# Designing a nanobody against a bacterial YlxP-like protein

A tryptophan, the only one in this target's sequence, sits in a loop next to a set of strands rich in tyrosine. That loop and those strands form the site considered here, on a bacterial YlxP-like protein, or possibly one domain of it. The binder is a nanobody of 118 residues.

The target sequence: MVIGSIVLDLYIPHATSLKEKRMIVRSLKEKLKSKFNVSVSEVGNQDLWQSANIAVVFVSPEKRQTEKIMQSIINFVETNFPDIYINIYKELI

The starting nanobody: QVQLQESGGGLVQAGGSLRLSCAASGTTSSILITGWYRQAPGKEREFVATIIWDGRTFYADSVKGRFTISRDNAKNTVYLQMNSLKPEDTAVYYCAVFLKGSKGYDYWGQGTQVTVSS

Structure prediction before any mutation:
Amino acid sequence: MVIGSIVLDLYIPHATSLKEKRMIVRSLKEKLKSKFNVSVSEVGNQDLWQSANIAVVFVSPEKRQTEKIMQSIINFVETNFPDIYINIYKELI
Amino acid sequence: QVQLQESGGGLVQAGGSLRLSCAASGTTSSILITGWYRQAPGKEREFVATIIWDGRTFYADSVKGRFTISRDNAKNTVYLQMNSLKPEDTAVYYCAVFLKGSKGYDYWGQGTQVTVSS
């Protein structure tokens, strides 16, 4: 059993309020959950409303499949949210 | 303990220039995002400028063409060059940072006063 963990640091240049950021982040979370079998949550302090941090976690039977799923998630986010700037941290546990 | 120190504020005549600095100390982590924000008395805090991990910059419409954000990664310091200052730029200026490896927690400075006289 391997746990895949991805932390996405997001910068959203067009978010002008906490409400706008929440709407954009909710859309990202829902699309991830719709496409992948993952748990998704916001983490950390959110006073910087153009910034958000998202944790994506899933369980997989083996390391190689976990790495493939992680890459698929990354590709999906980069393709479907080209106007959001994303910094990515990956971890296998 | 992460600490942010803003500096470079002061009193300046309209049309003048100031350069603000935001230095991070108490950490060896790289700055991923730095934002400058300002708040005038009785008004809500507003966005001024941001620089992110790949060096891209973003500005509020009210400061585009007059303000420039830049970064010195070796010093963990971000600068805001403010040119062609106007009385409406009068505010307390805050920097805020997000560091690599933090749990999504941002840090704020105590602010530096900028006063632009007509």

Every structure and outcome here is computed rather than measured, with gains and losses reflecting how a structure prediction model rates each variant's interface. Residues are numbered sequentially along each chain, not by an antibody scheme. Each variant is made from, and compared with, the best design so far. At first that is the starting nanobody, which the model cannot place on the target with confidence.

1. What does R56K/G101R do to the starting design? It is predicted to improve binding, and both changes are carried forward. The nanobody now has a definite position. K56, in CDR2, rests against the target's Y85. R101, in CDR3, hydrogen bonds through its backbone to the target's D9 and N53, and both lies against and hydrogen bonds to Y89. Arginine offers a reach and polar tip that glycine lacks, but the two changes share the credit.

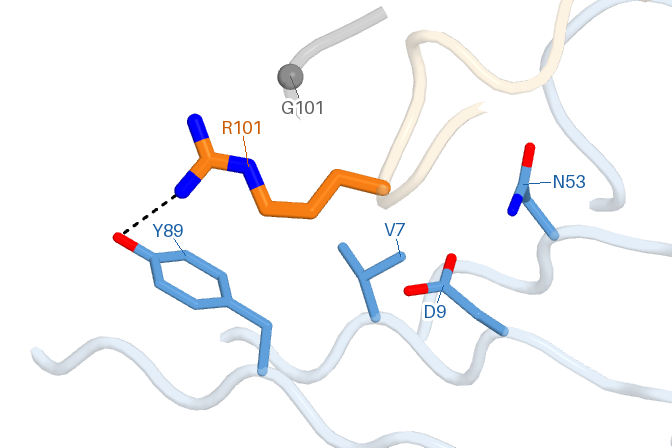
G101R beside the target's D9, N53 and Y89, with the old binder laid onto the new pose, the old side chain in gray, the new one in orange and target residues in blue. The close-ups each come from a single predicted structure, whose polar contacts are dashed; the description keeps to bonds found in a majority of the models.

2. How does R101K/Y105L, a pair of CDR3 changes, fare? It is predicted to bind far worse, and the model loses track of where the nanobody sits. Lysine keeps the charge of R101 but lacks its flat guanidinium group, which may suit the target's Y89. Y105 only grazed the target's N45, though its replacement could also contribute.

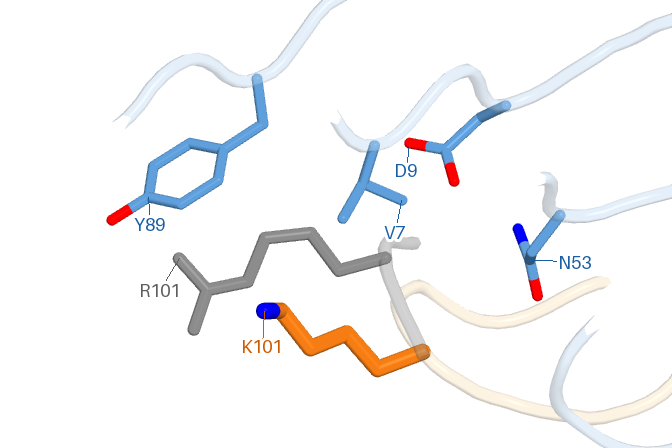
R101K laid onto the earlier pose, near the target's D9, N53 and Y89.

3. What happens with F58R in CDR2? The result is a large predicted loss, with no reliable placement. F58 lies against the target's Y11, P13 and Y85. This cluster of rings probably favors a neutral aromatic partner over a flexible, charged one.

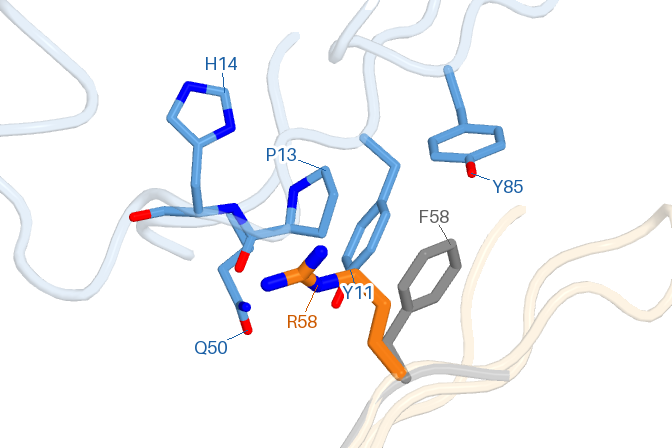
F58R laid onto the earlier pose, with the target's Y11, P13 and Y85.

4. And D106T in CDR3? This is expected to hurt badly, and the binding position becomes uncertain. D106 touches the target's N45 and L48 and sits close to the negatively charged D47. Removing a like charge might seem helpful, but aspartate evidently supplies something, perhaps shape or hydrogen bonding, that the branched threonine does not.

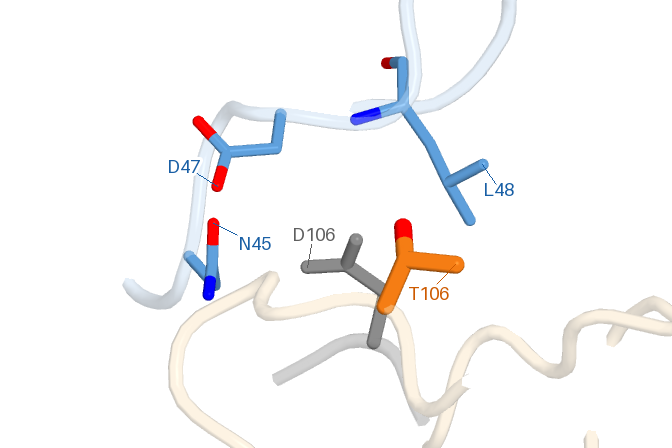
D106T laid onto the earlier pose, beside the target's N45, D47 and L48.

5. Does I52P/F58I help or hurt? It is predicted to impair binding severely, leaving no dependable model of the complex. Both CDR2 residues lean on the target's Y11 and Y85, and F58 also meets P13. Proline may distort the backbone, while isoleucine gives up a flat ring. Either could be responsible.

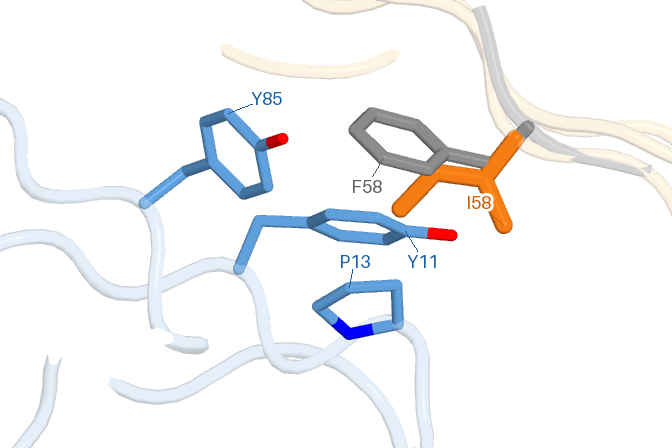
F58I laid onto the earlier pose, facing the target's Y11, P13 and Y85.

6. What comes of Y105G in CDR3? It is a predicted gain and joins the best design so far. Glycine brushes the target's N45, much as tyrosine did. The new contacts are elsewhere: the nanobody's framework Y37 hydrogen bonds to the target's Q50, and its D106 settles against D47. Less bulk or more backbone freedom may let the nanobody fit this target loop more closely.

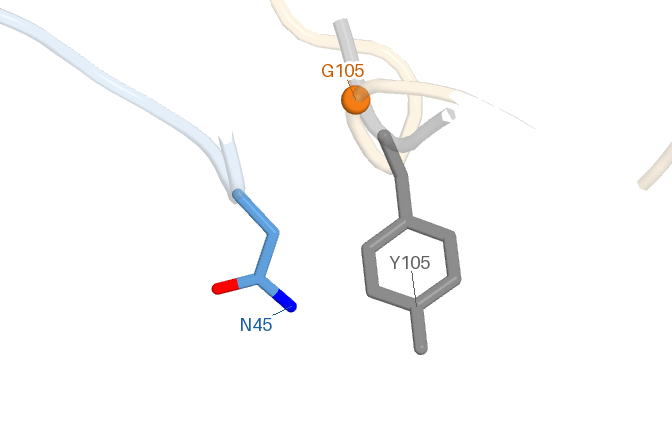
Y105G next to the target's N45.

7. Where does T34S/F98V lead? This variant is predicted to bind better, so both changes are kept. Position 34, in CDR1, has no lasting target contact either way. In CDR3, F98 pressed against the target's Q46, L48, S51, A52 and N53, whereas valine only skims Q46, L48 and S51. The nanobody's R101 also loses its contact with V7 and backbone bond to D9, and its D106 stops resting on L48. The contacts do not explain the gain. Relief of crowding is possible, but neither change is tested alone.

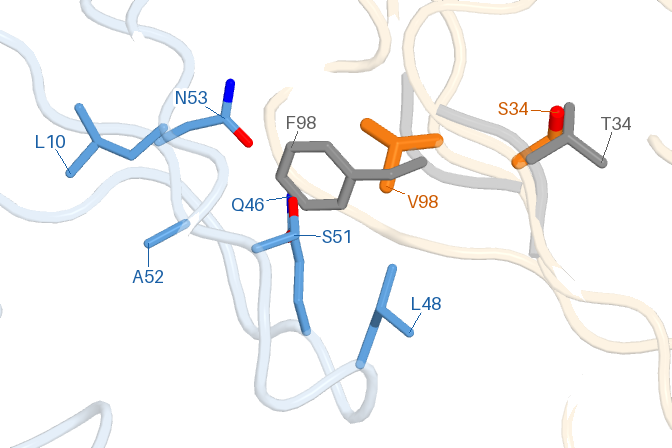
F98V and T34S, with the target's Q46, L48, S51, A52 and N53.

8. What is the effect of K103I in CDR3? It is expected to hurt. Lysine lightly touches the target's V43 and G44, and isoleucine grazes only G44. Such faint contacts explain little, though a largely exposed position may prefer a polar side chain.

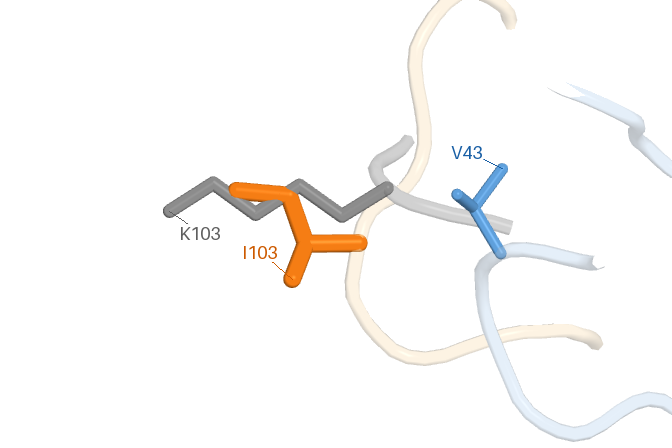
K103I near the target's V43.

9. How about L32F/V98F? The prediction is a heavy loss. In CDR1, leucine touches the target's D9 and N87, while phenylalanine keeps only D9. F98 regains contact with the target's L48, S51, A52 and N53. Elsewhere, the nanobody's F47 meets W49 and its R101 recovers the backbone bond to D9, but its D106 comes away from Q46. Added contacts need not mean a better fit, and the fault could lie with either ring.

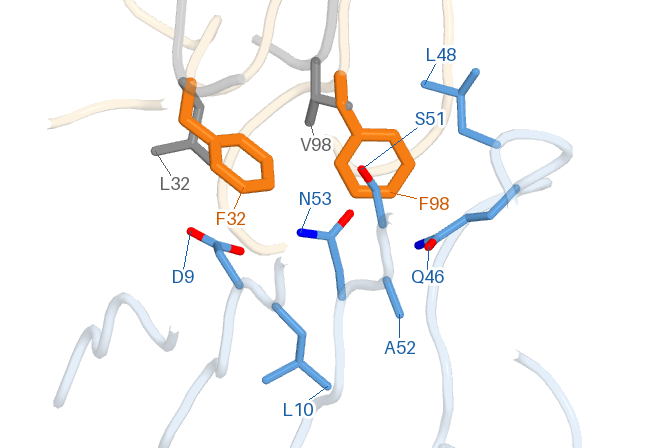
V98F and L32F among the target's D9, L48, S51, A52 and N53.

10. What does V98Y do on its own? It is predicted to bind much worse. Tyrosine replaces valine's light contacts with hydrogen bonds to the target's D9 and N53, and the nanobody's D106 rests on L48 again. These look like benefits, so the contacts do not account for the loss. Together with variants 7 and 9, it suggests that position 98 prefers something smaller than an aromatic ring.

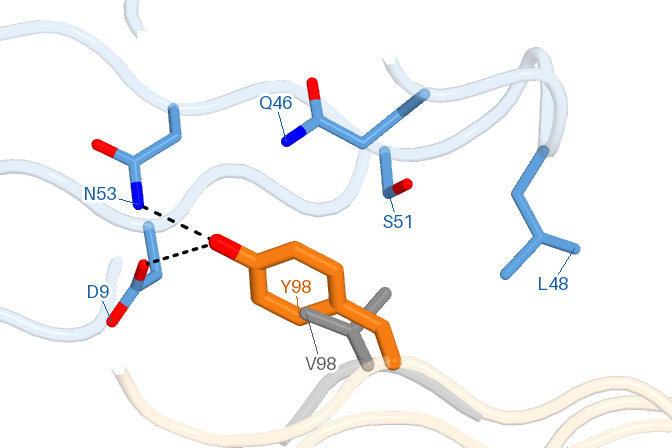
V98Y with the target's D9, Q46, L48, S51 and N53.

11. How does G105L compare? It is predicted to impair binding. Glycine skims the target's N45 and Q46, while leucine makes no consistent contact. As with the original tyrosine, a side chain here seems to offer little and may restrict the shape of CDR3.

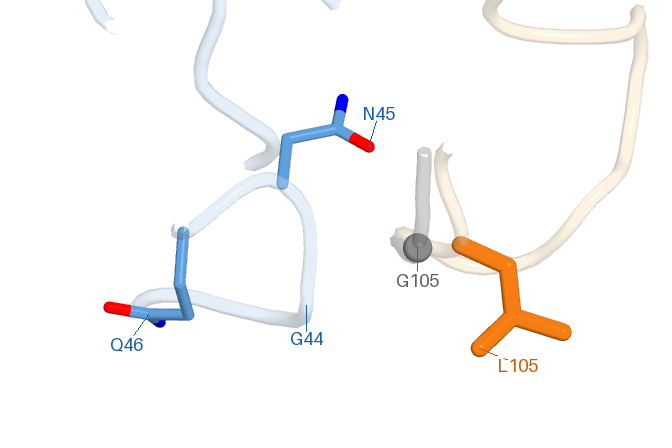
G105L beside the target's G44, N45 and Q46.

12. What follows from W53K in CDR2? A steep predicted loss follows, and the model can no longer settle on a position. W53 spreads across the target's Y11, Y85, I86 and N87. Lysine's narrow chain probably cannot replace that broad surface, and it brings a charge to a largely uncharged patch.

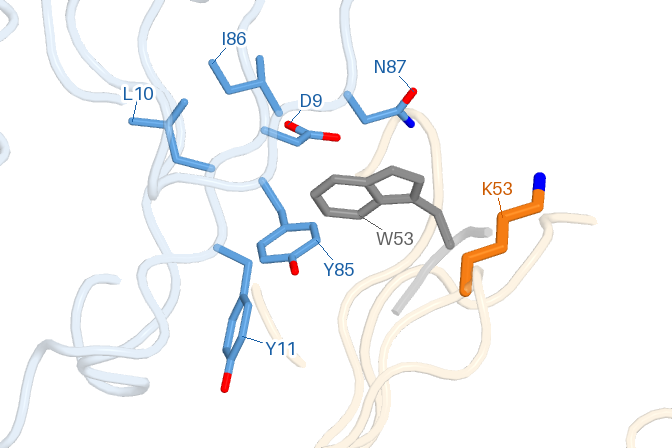
W53K with the target's Y11, Y85, I86 and N87.

13. What does the model make of L32F/G105R? It is predicted to bind worse. This time F32 keeps leucine's contacts with the target's D9 and N87, while R105 brushes Q46 but no longer N45. The result fits a preference for glycine at 105, although L32F may play a part.

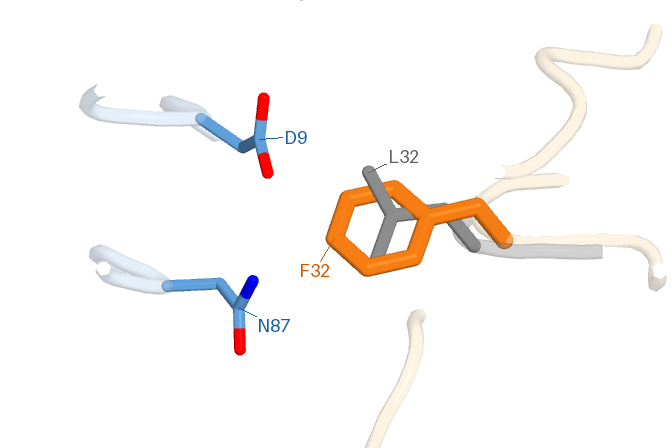
L32F against the target's D9 and N87.

14. And the CDR2 pair T50Y/F58L? It is expected to hurt greatly, and the placement becomes unreliable. T50 both touches and hydrogen bonds to the target's Y11, an arrangement that the much larger tyrosine may not fit. Leucine at 58 also removes the ring facing the target's Y11, P13 and Y85. The two effects cannot be separated.

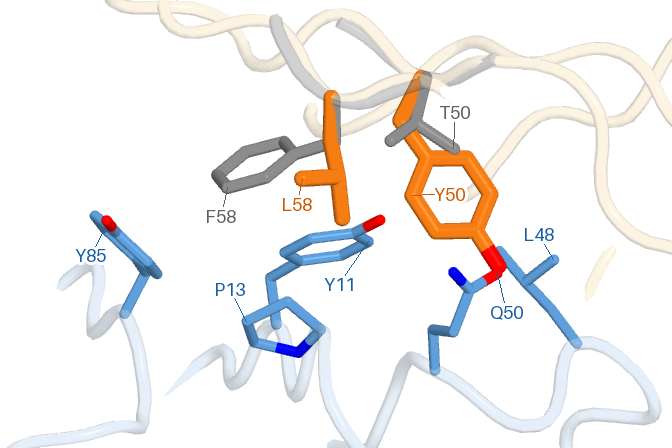
F58L and T50Y laid onto the earlier pose, around the target's Y11, P13 and Y85.

15. What happens with W53N? Binding is predicted to be far worse, again without a trustworthy position. Asparagine is neutral, so lysine's charge is unlikely to be the whole story in variant 12. Both results point to the loss of tryptophan's wide contact with the target's Y11, Y85, I86 and N87.

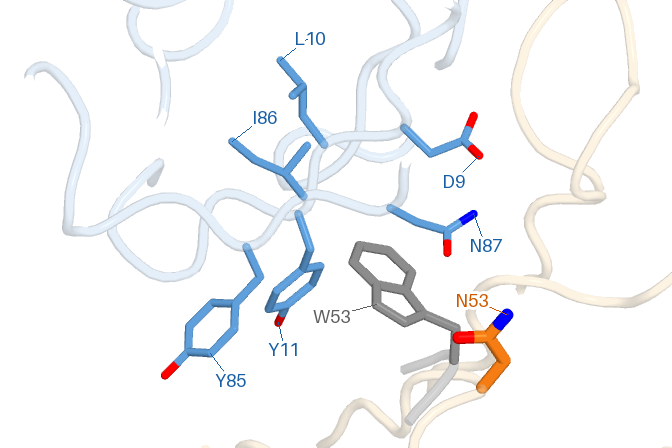
W53N laid onto the earlier pose, by the target's Y11, Y85, I86 and N87.

16. How does F58Y/V98F turn out? It is a large predicted loss, with the complex left uncertain. One change adds a hydroxyl beside the target's Y11, P13 and Y85. The other returns a ring to the spot where valine skims the target's Q46, L48 and S51. This variant cannot tell us which matters more.

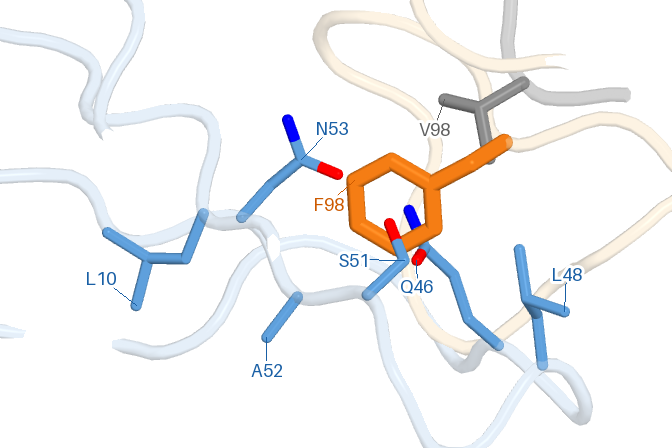
V98F laid onto the earlier pose, near the target's Q46, L48 and S51.

17. What about D106E? It is predicted to impair binding sharply. In the best design so far, D106 lies against the target's Q46 and D47 and hydrogen bonds to the backbone of D47 and L48. Glutamate keeps all of this, stays near D47's like charge and adds contact with L48. The contacts show no clear cause, but the extra carbon may make the same bonds harder to form well.

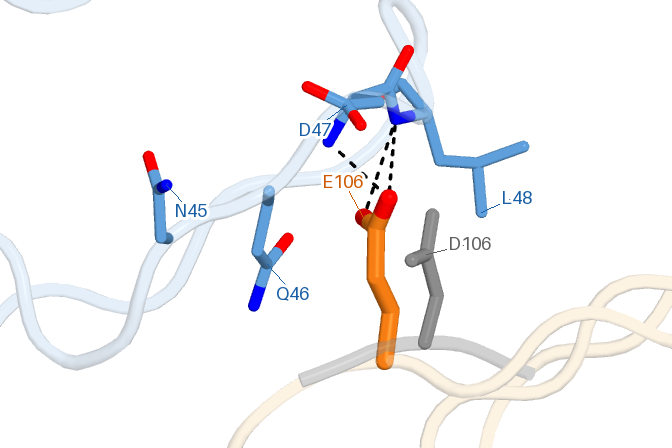
D106E at the target's Q46, D47 and L48.

18. What does F58W/D106Y bring? It is expected to hurt severely, and the model finds no convincing placement. Tryptophan may crowd the target's Y11, P13 and Y85, while tyrosine removes the short carboxylate that suits the backbone of the target's D47 and L48. Either change might be enough.

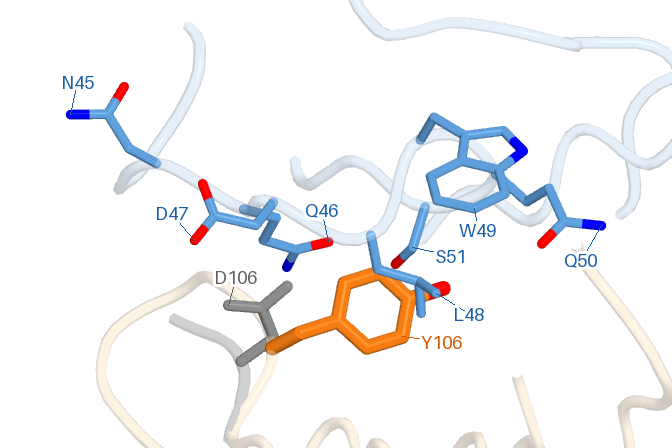
D106Y laid onto the earlier pose, along the target's loop from N45 to Q50.

19. How does F58Y fare alone? It is predicted to bind far worse. Tyrosine keeps the contacts with the target's Y11, P13 and Y85 and even adds a hydrogen bond to Y85, so the loss is not evident from the contacts. Perhaps the hydroxyl costs more to shield from water than that bond repays.

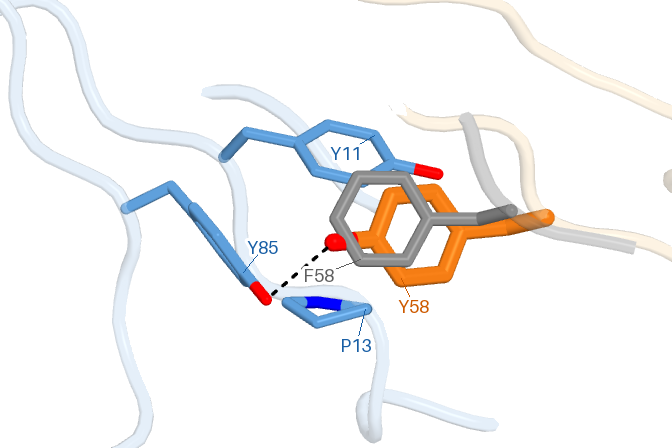
F58Y with the target's Y11, P13 and Y85.

The best design overall is variant 7, carrying T34S/R56K/F98V/G101R/Y105G. It is predicted to bind far better than the start, with a confidently modelled interface.

Its sequence: QVQLQESGGGLVQAGGSLRLSCAASGTTSSILISGWYRQAPGKEREFVATIIWDGKTFYADSVKGRFTISRDNAKNTVYLQMNSLKPEDTAVYYCAVVLKRSKGGDYWGQGTQVTVSS

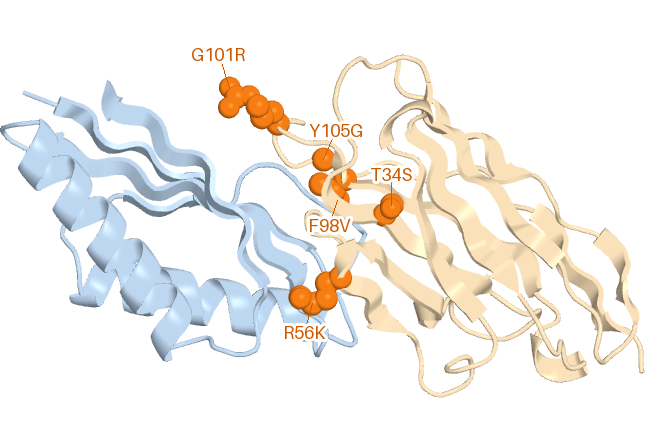
The final complex, with the target in pale blue, the nanobody in pale orange and side chains that differ from the start as orange spheres.

What does this target want from a binder? Around the target's Y11, P13 and Y85, the predictions favor broad, mostly nonpolar surfaces: the nanobody's W53 and an unadorned phenylalanine at 58, supported by I33, I52 and K56, with the small T50 hydrogen bonding to Y11. Along the neighboring strands, the nanobody's L32 meets D9 and N87, and its R101 engages Y89, though neither position is tested alone.

At the target's loop from Q46 to Q50, the predictions favor a close, precise fit. Aspartate at the nanobody's position 106 bonds to the loop's backbone despite the like charge nearby, G104 bonds to Q46, and the framework residues Y37, F47 and W108 cover L48, W49 and Q50. Glycine at 105, a small valine at 98 and lysine at 103 complete the favored CDR3.

The predictions argue against rings at 98, bulk at 105, smaller polar replacements for W53, and even conservative swaps at 58 and 106. An extra hydrogen bond or contact is not enough to expect better binding here, as V98Y, D106E and F58Y each add one and are each a large predicted loss.